Tuning a minibinder against a ferric siderophore reductase domain protein

The target is a ferric siderophore reductase C-terminal domain-containing protein from Nocardioidaceae, or possibly one domain of it: MDPLAALGPYFAVEREVVGEGWLALDGLRDDVLAERVAHARDALAERARADVEDRVAASIMSLGLFARAVSPVLGSLALGEMPPRIDLFSTHWRPVDSGPWPIAVQPGQPRTLDEVITGVIGPLAERIGADFSVSRTILDGNAASAVFGAVTMLRRAGADREGRALAAALNLLGRGPLRGTGAVDGVFTRTSCCLYYRLPGGGYCGDCVLAAR

The starting binder has 70 residues: DEKEFNAEANLKKYKGRGSLLKFLLKFAQKYSPNVKKEDLMPYVYDKSTVNLFYWDGDELYAIVIKEKKK

Here is the predicted structure of the unmutated complex.
């Protein structure tokens, strides 16, 4: 069994692009991106029994998307294993009605976590921000939340006993591409809001600046 | 760059968080004399392991402190 699959659905990857319906991450743009945001909006509106703004849905969707990009790398680091190659052009996703997006990878030299943030999340954040008016500050905060969320999952599962994933996350925050998105005082608290509180009955996300007051 | 290494200590002798933090500060000051208590990021992992992180300039120290066997 693939060690990443054992960590849970946010960490699992398919090791080859086989079957129908797979799209490269780079294909997440224009009408494809708009369709995924509309899908997320409709699902959120159904749960809330109220209309949901497109920019709120786009922000919430990006949390899940960014988590799927970084979690397999963080999981491999925690286990002391070679990470899969996560790349805008060779990594594929497939639409599903609910749950974490399926991710398929191709063989290749792994990208560093810094490179995944700048080379995968960066371009996706630019498109989401441009198309749905979500500030880059919010989207960078969502990336940081995805990273620290994955680390929290790994540590609760006993998978990061050597602190490798946590060290990588701290480096991203202290001197890497996530600098300025938040701080750690026991737990990660971001300096921006994921817009989750704008959902009817939604409350605040766990690391949201508004929850800390 | 990163400073990652393992160490051993009698962690169980520290009964509360305050005494553990005093130990961890002294421990970190052996490598980084100017580090302060508020700079420490300790994470207790299953009571037999502490992951201790702190910045010393641009270097992240990432130390795994394990309970001495005895």

The site includes the target's Gly158–Gly163 loop, flanked by Arg155 and a helical stretch from Arg164 to Arg175. Below, residues numbered above 150 belong to the target and the rest to the binder. Nothing here is measured: structures and outcomes are all computational predictions. Each step modifies the best design so far, called the parent.

1. Is N51G likely to hurt the interaction, given that the binder's Asn51 hydrogen-bonds from its strand to Arg155 and the backbone of Arg161? Yes, predicted binding suffers badly, and no reliable pose emerges. Glycine cannot make the amide's hydrogen bonds and may also loosen the strand.

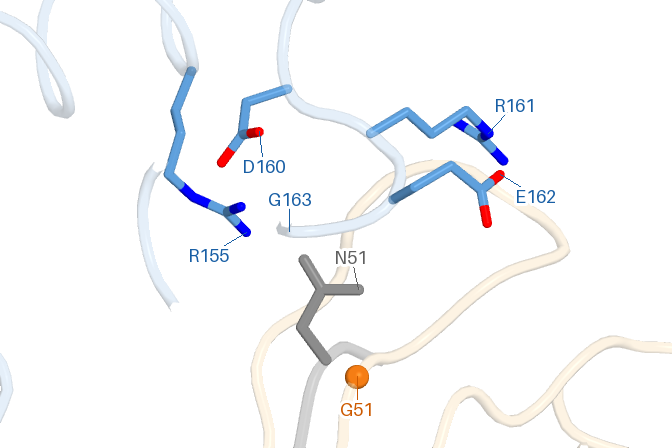
N51G is laid onto the parent's pose near Arg155 and Arg161, with the old side chain gray, the new residue orange and target residues blue. Here and below, any dashes link polar atoms that lie close in one sampled model; the description keeps to bonds found in a majority of the models.

2. What does E2F do to complex formation, when Glu2, in the binder's opening loop, has no lasting target contact? Complex formation is predicted to be strongly favoured, and this becomes the parent. Phe2 rests against Ala167, Asp1's backbone hydrogen-bonds to Asn171, and Glu4 settles against Arg164 in a salt bridge. The ring probably anchors the binder's N-terminus by covering a small nonpolar patch.

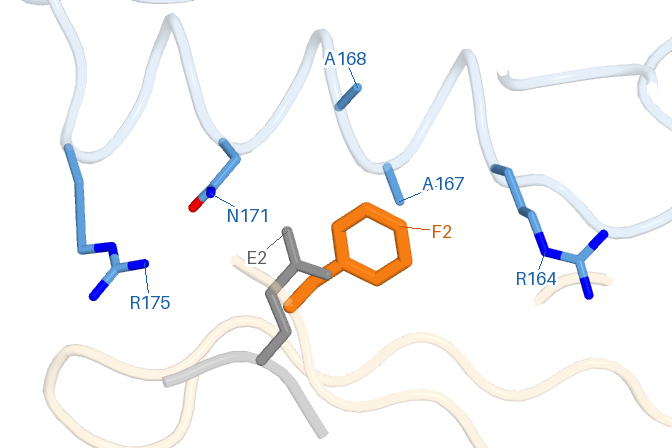
E2F is shown with target residues Arg164, Ala167 and Asn171.

3. Which way does E4K+D58A shift affinity? Glu4 pairs with Arg164, while the loop backbone at Asp58 hydrogen-bonds to Arg175. Predicted affinity drops. Lys4 switches to Glu162, Ala58 only grazes Arg175, and Met41 and Leu60 leave Leu170. The new salt bridge apparently fails to cover the losses, though neither substitution can be blamed alone.

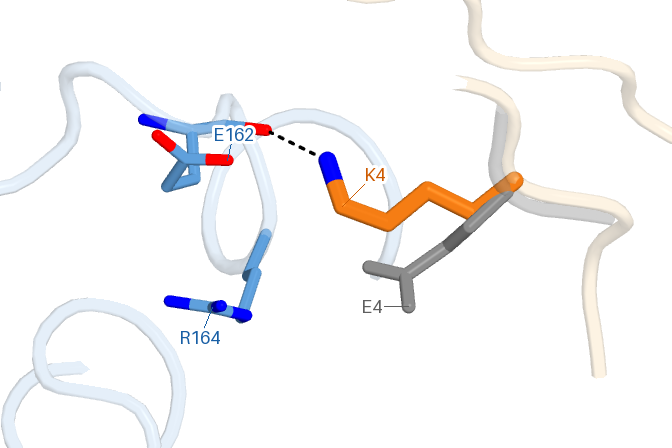
E4K is shown with target residues Glu162 and Arg164.

4. Does W55F harm the interaction, with the strand residue Trp55 lying across Asn171, Gly174 and Arg175? Yes, binding is expected to weaken. Phe55 keeps only Gly174 of those partners, suggesting that the smaller ring covers too little of the helix in this parent.

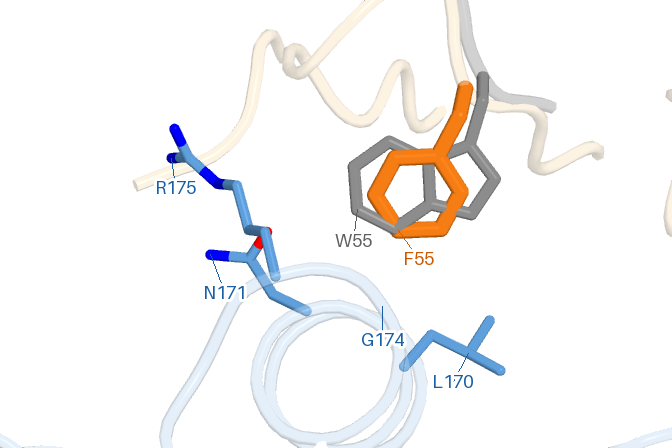
W55F appears beside the target's Asn171, Gly174 and Arg175.

5. How does complex formation respond to E4F, which removes the first strand's salt bridge to Arg164? The prediction improves, and E4F is carried forward. Phe4 lies against Glu162 and Arg164, probably using their carbon-rich stems as a packing surface. Elsewhere, Arg175 trades its bond to Asp58's backbone for one to Gly57's and forms a salt bridge with Asp58.

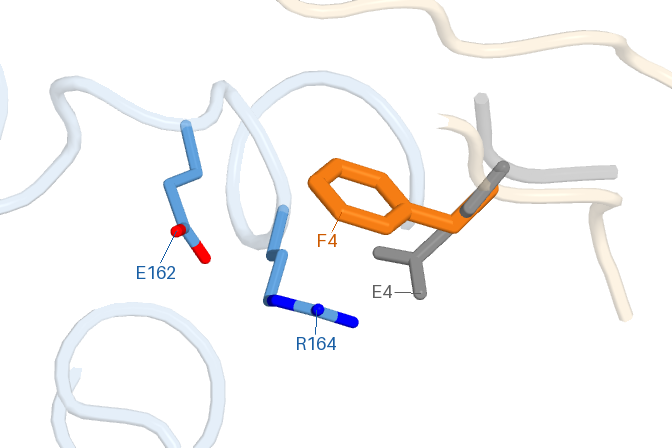
E4F appears beside the target's Glu162 and Arg164.

6. Does affinity rise or fall with T49Q, at a strand threonine that hydrogen-bonds to Arg161? Predicted affinity falls steeply. Gln49 bonds to both the side chain and backbone of Arg161, but Ser48 loses its bond to that arginine, and Tyr45 loses its bond to Arg155 and its contact with Asp160. The longer side chain seems to disturb a closely fitted network.

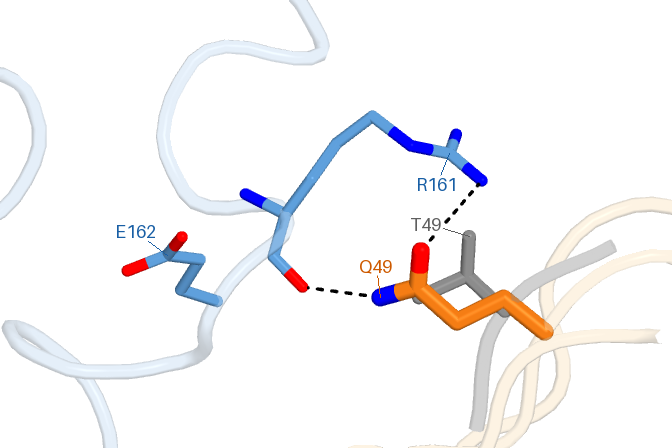
T49Q is drawn with the target's Arg161 and Glu162.

7. Is F53Y damaging, where Phe53 reaches from its strand to Gly163, Leu166, Ala167 and Leu170? No, modelled binding stays about the same, and the parent is kept. Tyr53 preserves that packing and adds a hydrogen bond to Gly163's backbone, which may only repay the cost of taking the hydroxyl out of water.

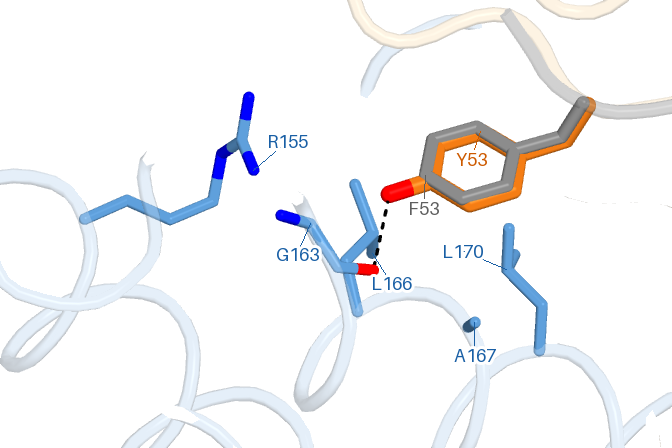
F53Y is drawn with the target's Gly163, Leu166, Ala167 and Leu170.

8. What does N6K+W55F mean for complex formation? Asn6, on the first strand, only brushes Glu162, while Trp55 still spans Asn171, Gly174 and Arg175. The complex is predicted to be favoured, and both substitutions join the parent. Lys6 forms a salt bridge with Glu162 despite the nearby positive Arg164, and Phe55 touches Gly174 and Arg175. Since W55F alone fares worse in step 4, Lys6 is the likelier contributor, but the parents differ and N6K is not tested alone.

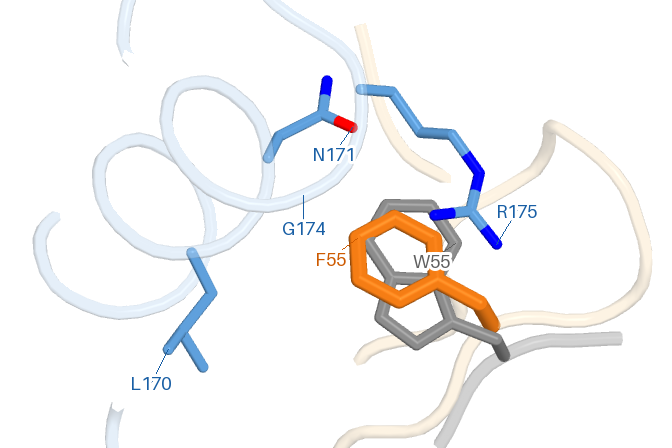
W55F is shown near the target's Leu170, Asn171, Gly174 and Arg175.

9. Where does D46E+F55M take affinity, given Asp46's salt bridge to Arg161 and Phe55's contacts with Gly174 and Arg175? Sharply downward, by prediction. Glu46 keeps the bridge, but Ser48 and Thr49 both lose their hydrogen bonds to Arg161, and Met55 reaches only Arg175. The longer acid, the missing ring or both could be responsible.

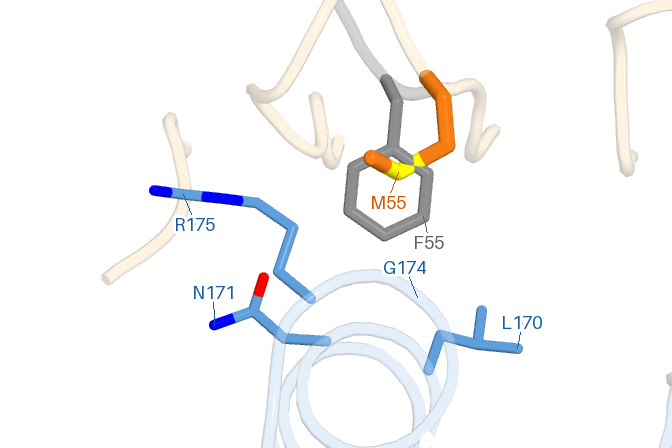
F55M is shown near the target's Gly174 and Arg175.

10. Would Y43T+K66F hurt? Both are strand positions: Tyr43 leans on Leu166 and Gly186, and Lys66 has no consistent target partner in this parent. No, computed binding is roughly unchanged, so the parent stays. Thr43 hardly reaches Arg155 and Leu166, while Phe66 and Thr49 pack against Arg161. A gain in one place may offset a loss in the other.

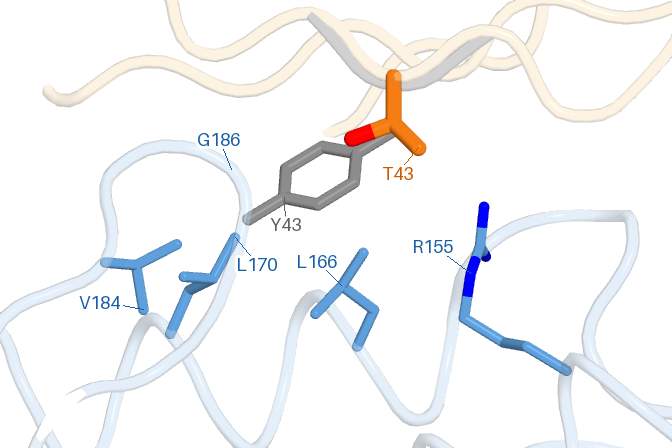
Y43T appears with target residues Arg155, Leu166 and Gly186.

11. How does the complex fare with F2Y+L60P, when Phe2 contacts Arg164 and Ala167, and Leu60 contacts Ala167 and Asn171? Its formation is predicted to be strongly disfavoured. The binder shifts, with Tyr2 against Ala167 and Asn171, Pro60 lacking a stable contact, and Arg17 pairing with Asp185. Proline plausibly distorts its strand, though the added hydroxyl at position 2 may also matter.

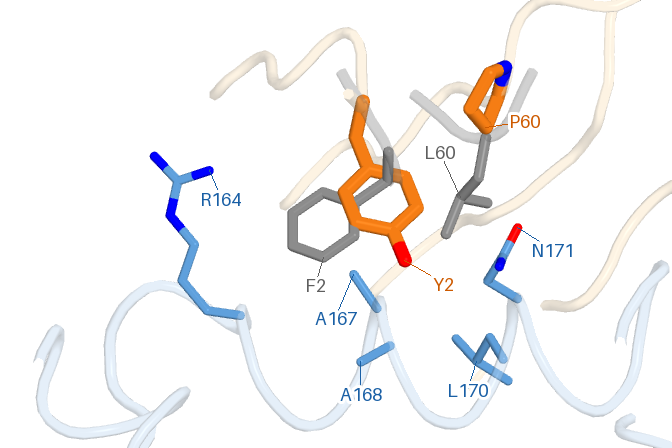
F2Y+L60P appears with target residues Arg164, Ala167 and Asn171.

12. In which direction does F2D move affinity, replacing the ring that covers Arg164 and Ala167? Predicted affinity plunges, and the binder has no convincing placement. Although an arginine is close by, a short acid seems a poor replacement for nonpolar packing, consistent with glutamate's weaker showing here.

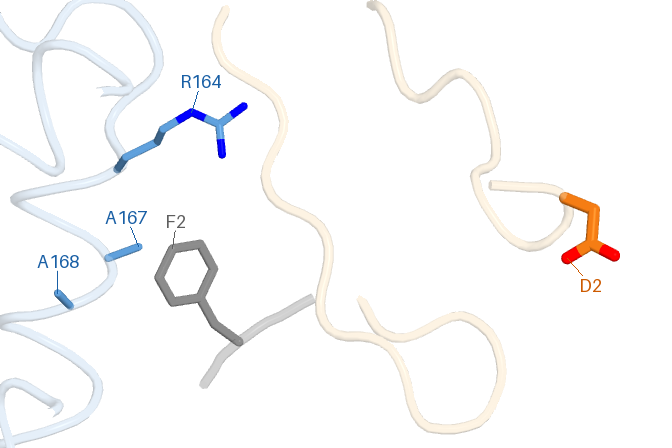
F2D is laid onto the parent's pose near the target's Arg164, Ala167 and Ala168.

13. Is G57S+L60V likely to set the interaction back? Gly57's loop backbone bonds to Arg175, and Leu60 sits against Ala167 and Asn171. Yes, predicted binding weakens. Both positions keep those contacts and Val60 adds Leu170, but Asp1 loses Asn171, Phe55 loses Arg175, and Asn51 loses a bond to Glu162's backbone. Other contacts form too, so there is no clear explanation.

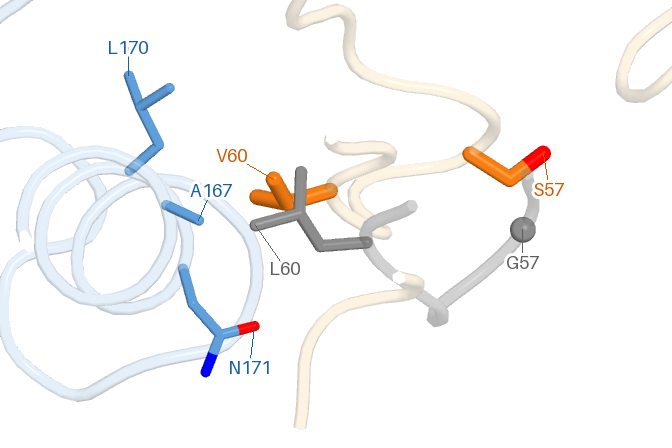
G57S+L60V is drawn with the target's Ala167, Leu170 and Asn171.

14. What happens to complex formation with A62E, at a strand alanine that just skims Ala167? It is predicted to be heavily disfavoured, with no dependable pose. Glutamate may be too large for the space, and it could bring negative charge near the target's Glu162.

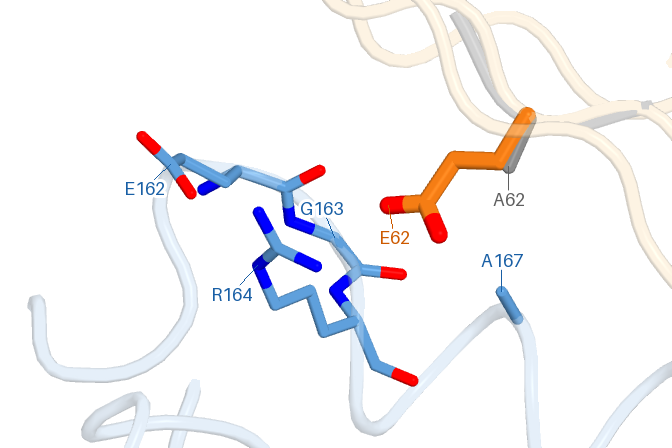
A62E is laid onto the parent's pose near the target's Glu162, Gly163 and Ala167.

15. Which way does affinity go with Y45L? From its strand, Tyr45 hydrogen-bonds to the backbones of Arg155 and Gly158 and nestles against Arg155, Asp160 and Arg161. Expected affinity drops a long way. Leu45 retains only the Arg161 contact, and nearby Ser48 and Asn51 also lose hydrogen bonds. The loop probably suits tyrosine's combination of a flat ring and a hydroxyl.

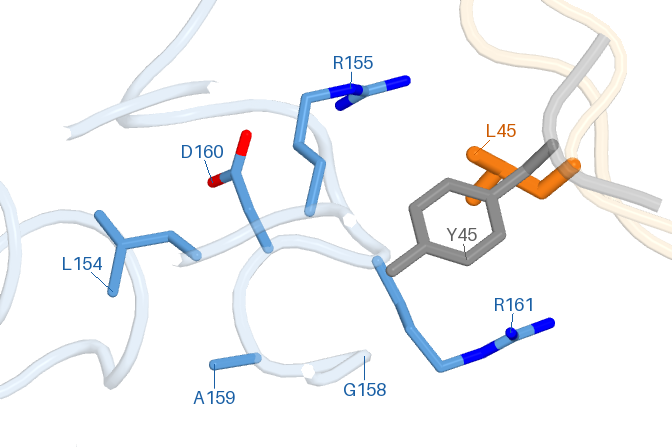
Y45L is shown with target residues Arg155, Gly158, Asp160 and Arg161.

16. Does G57Y impair the interaction, at the loop glycine whose backbone bonds to Arg175? Yes, predicted binding is far poorer, and no trustworthy pose is found. Serine preserves that bond in step 13, so tyrosine's bulk may be the problem, perhaps along with lost backbone flexibility.

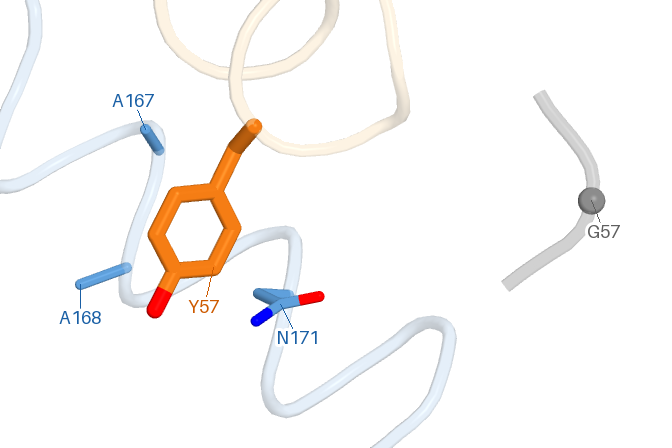
G57Y is laid onto the parent's pose near the target's Ala167, Ala168 and Asn171.

The best design is the one from step 8, carrying E2F+E4F+N6K+W55F. Its interface is confidently modelled, and it is predicted to bind far better than the start: DFKFFKAEANLKKYKGRGSLLKFLLKFAQKYSPNVKKEDLMPYVYDKSTVNLFYFDGDELYAIVIKEKKK

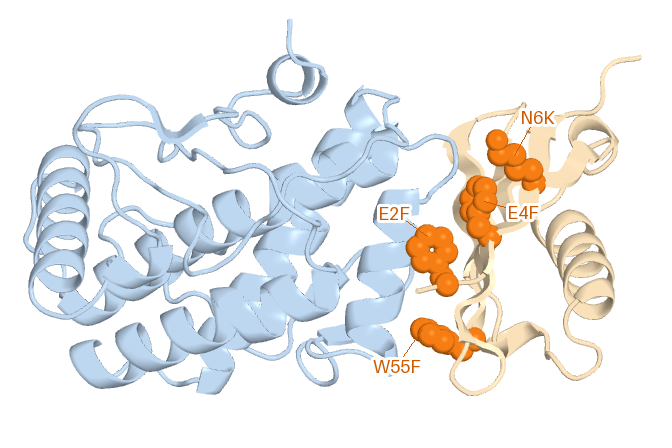
The final complex shows the target in pale blue and the binder in pale orange, with side chains that differ from the start as orange spheres.

Around the target's Arg155 and Arg161, the predictions favour a precise polar network: tyrosine at binder position 45, with the short side chains of Asp46, Ser48, Thr49 and Asn51. Along the helix they favour nonpolar cover, with phenylalanine at 2 and 4, phenylalanine or tyrosine at 53, an aromatic ring at 55 and probably leucine at 60. Lys6 and Asp58 supply opposite charges for the target's Glu162 and Arg175, while positions 43 and 66 look more forgiving, at least when changed together.

The predictions argue against removing the hydrogen-bonding groups at 45 or 51, lengthening 49, placing an acid at 2 or 62, and adding bulk at 57. Glutamate at 46, methionine at 55 and proline at 60 are also suspect, though each appears only alongside another substitution.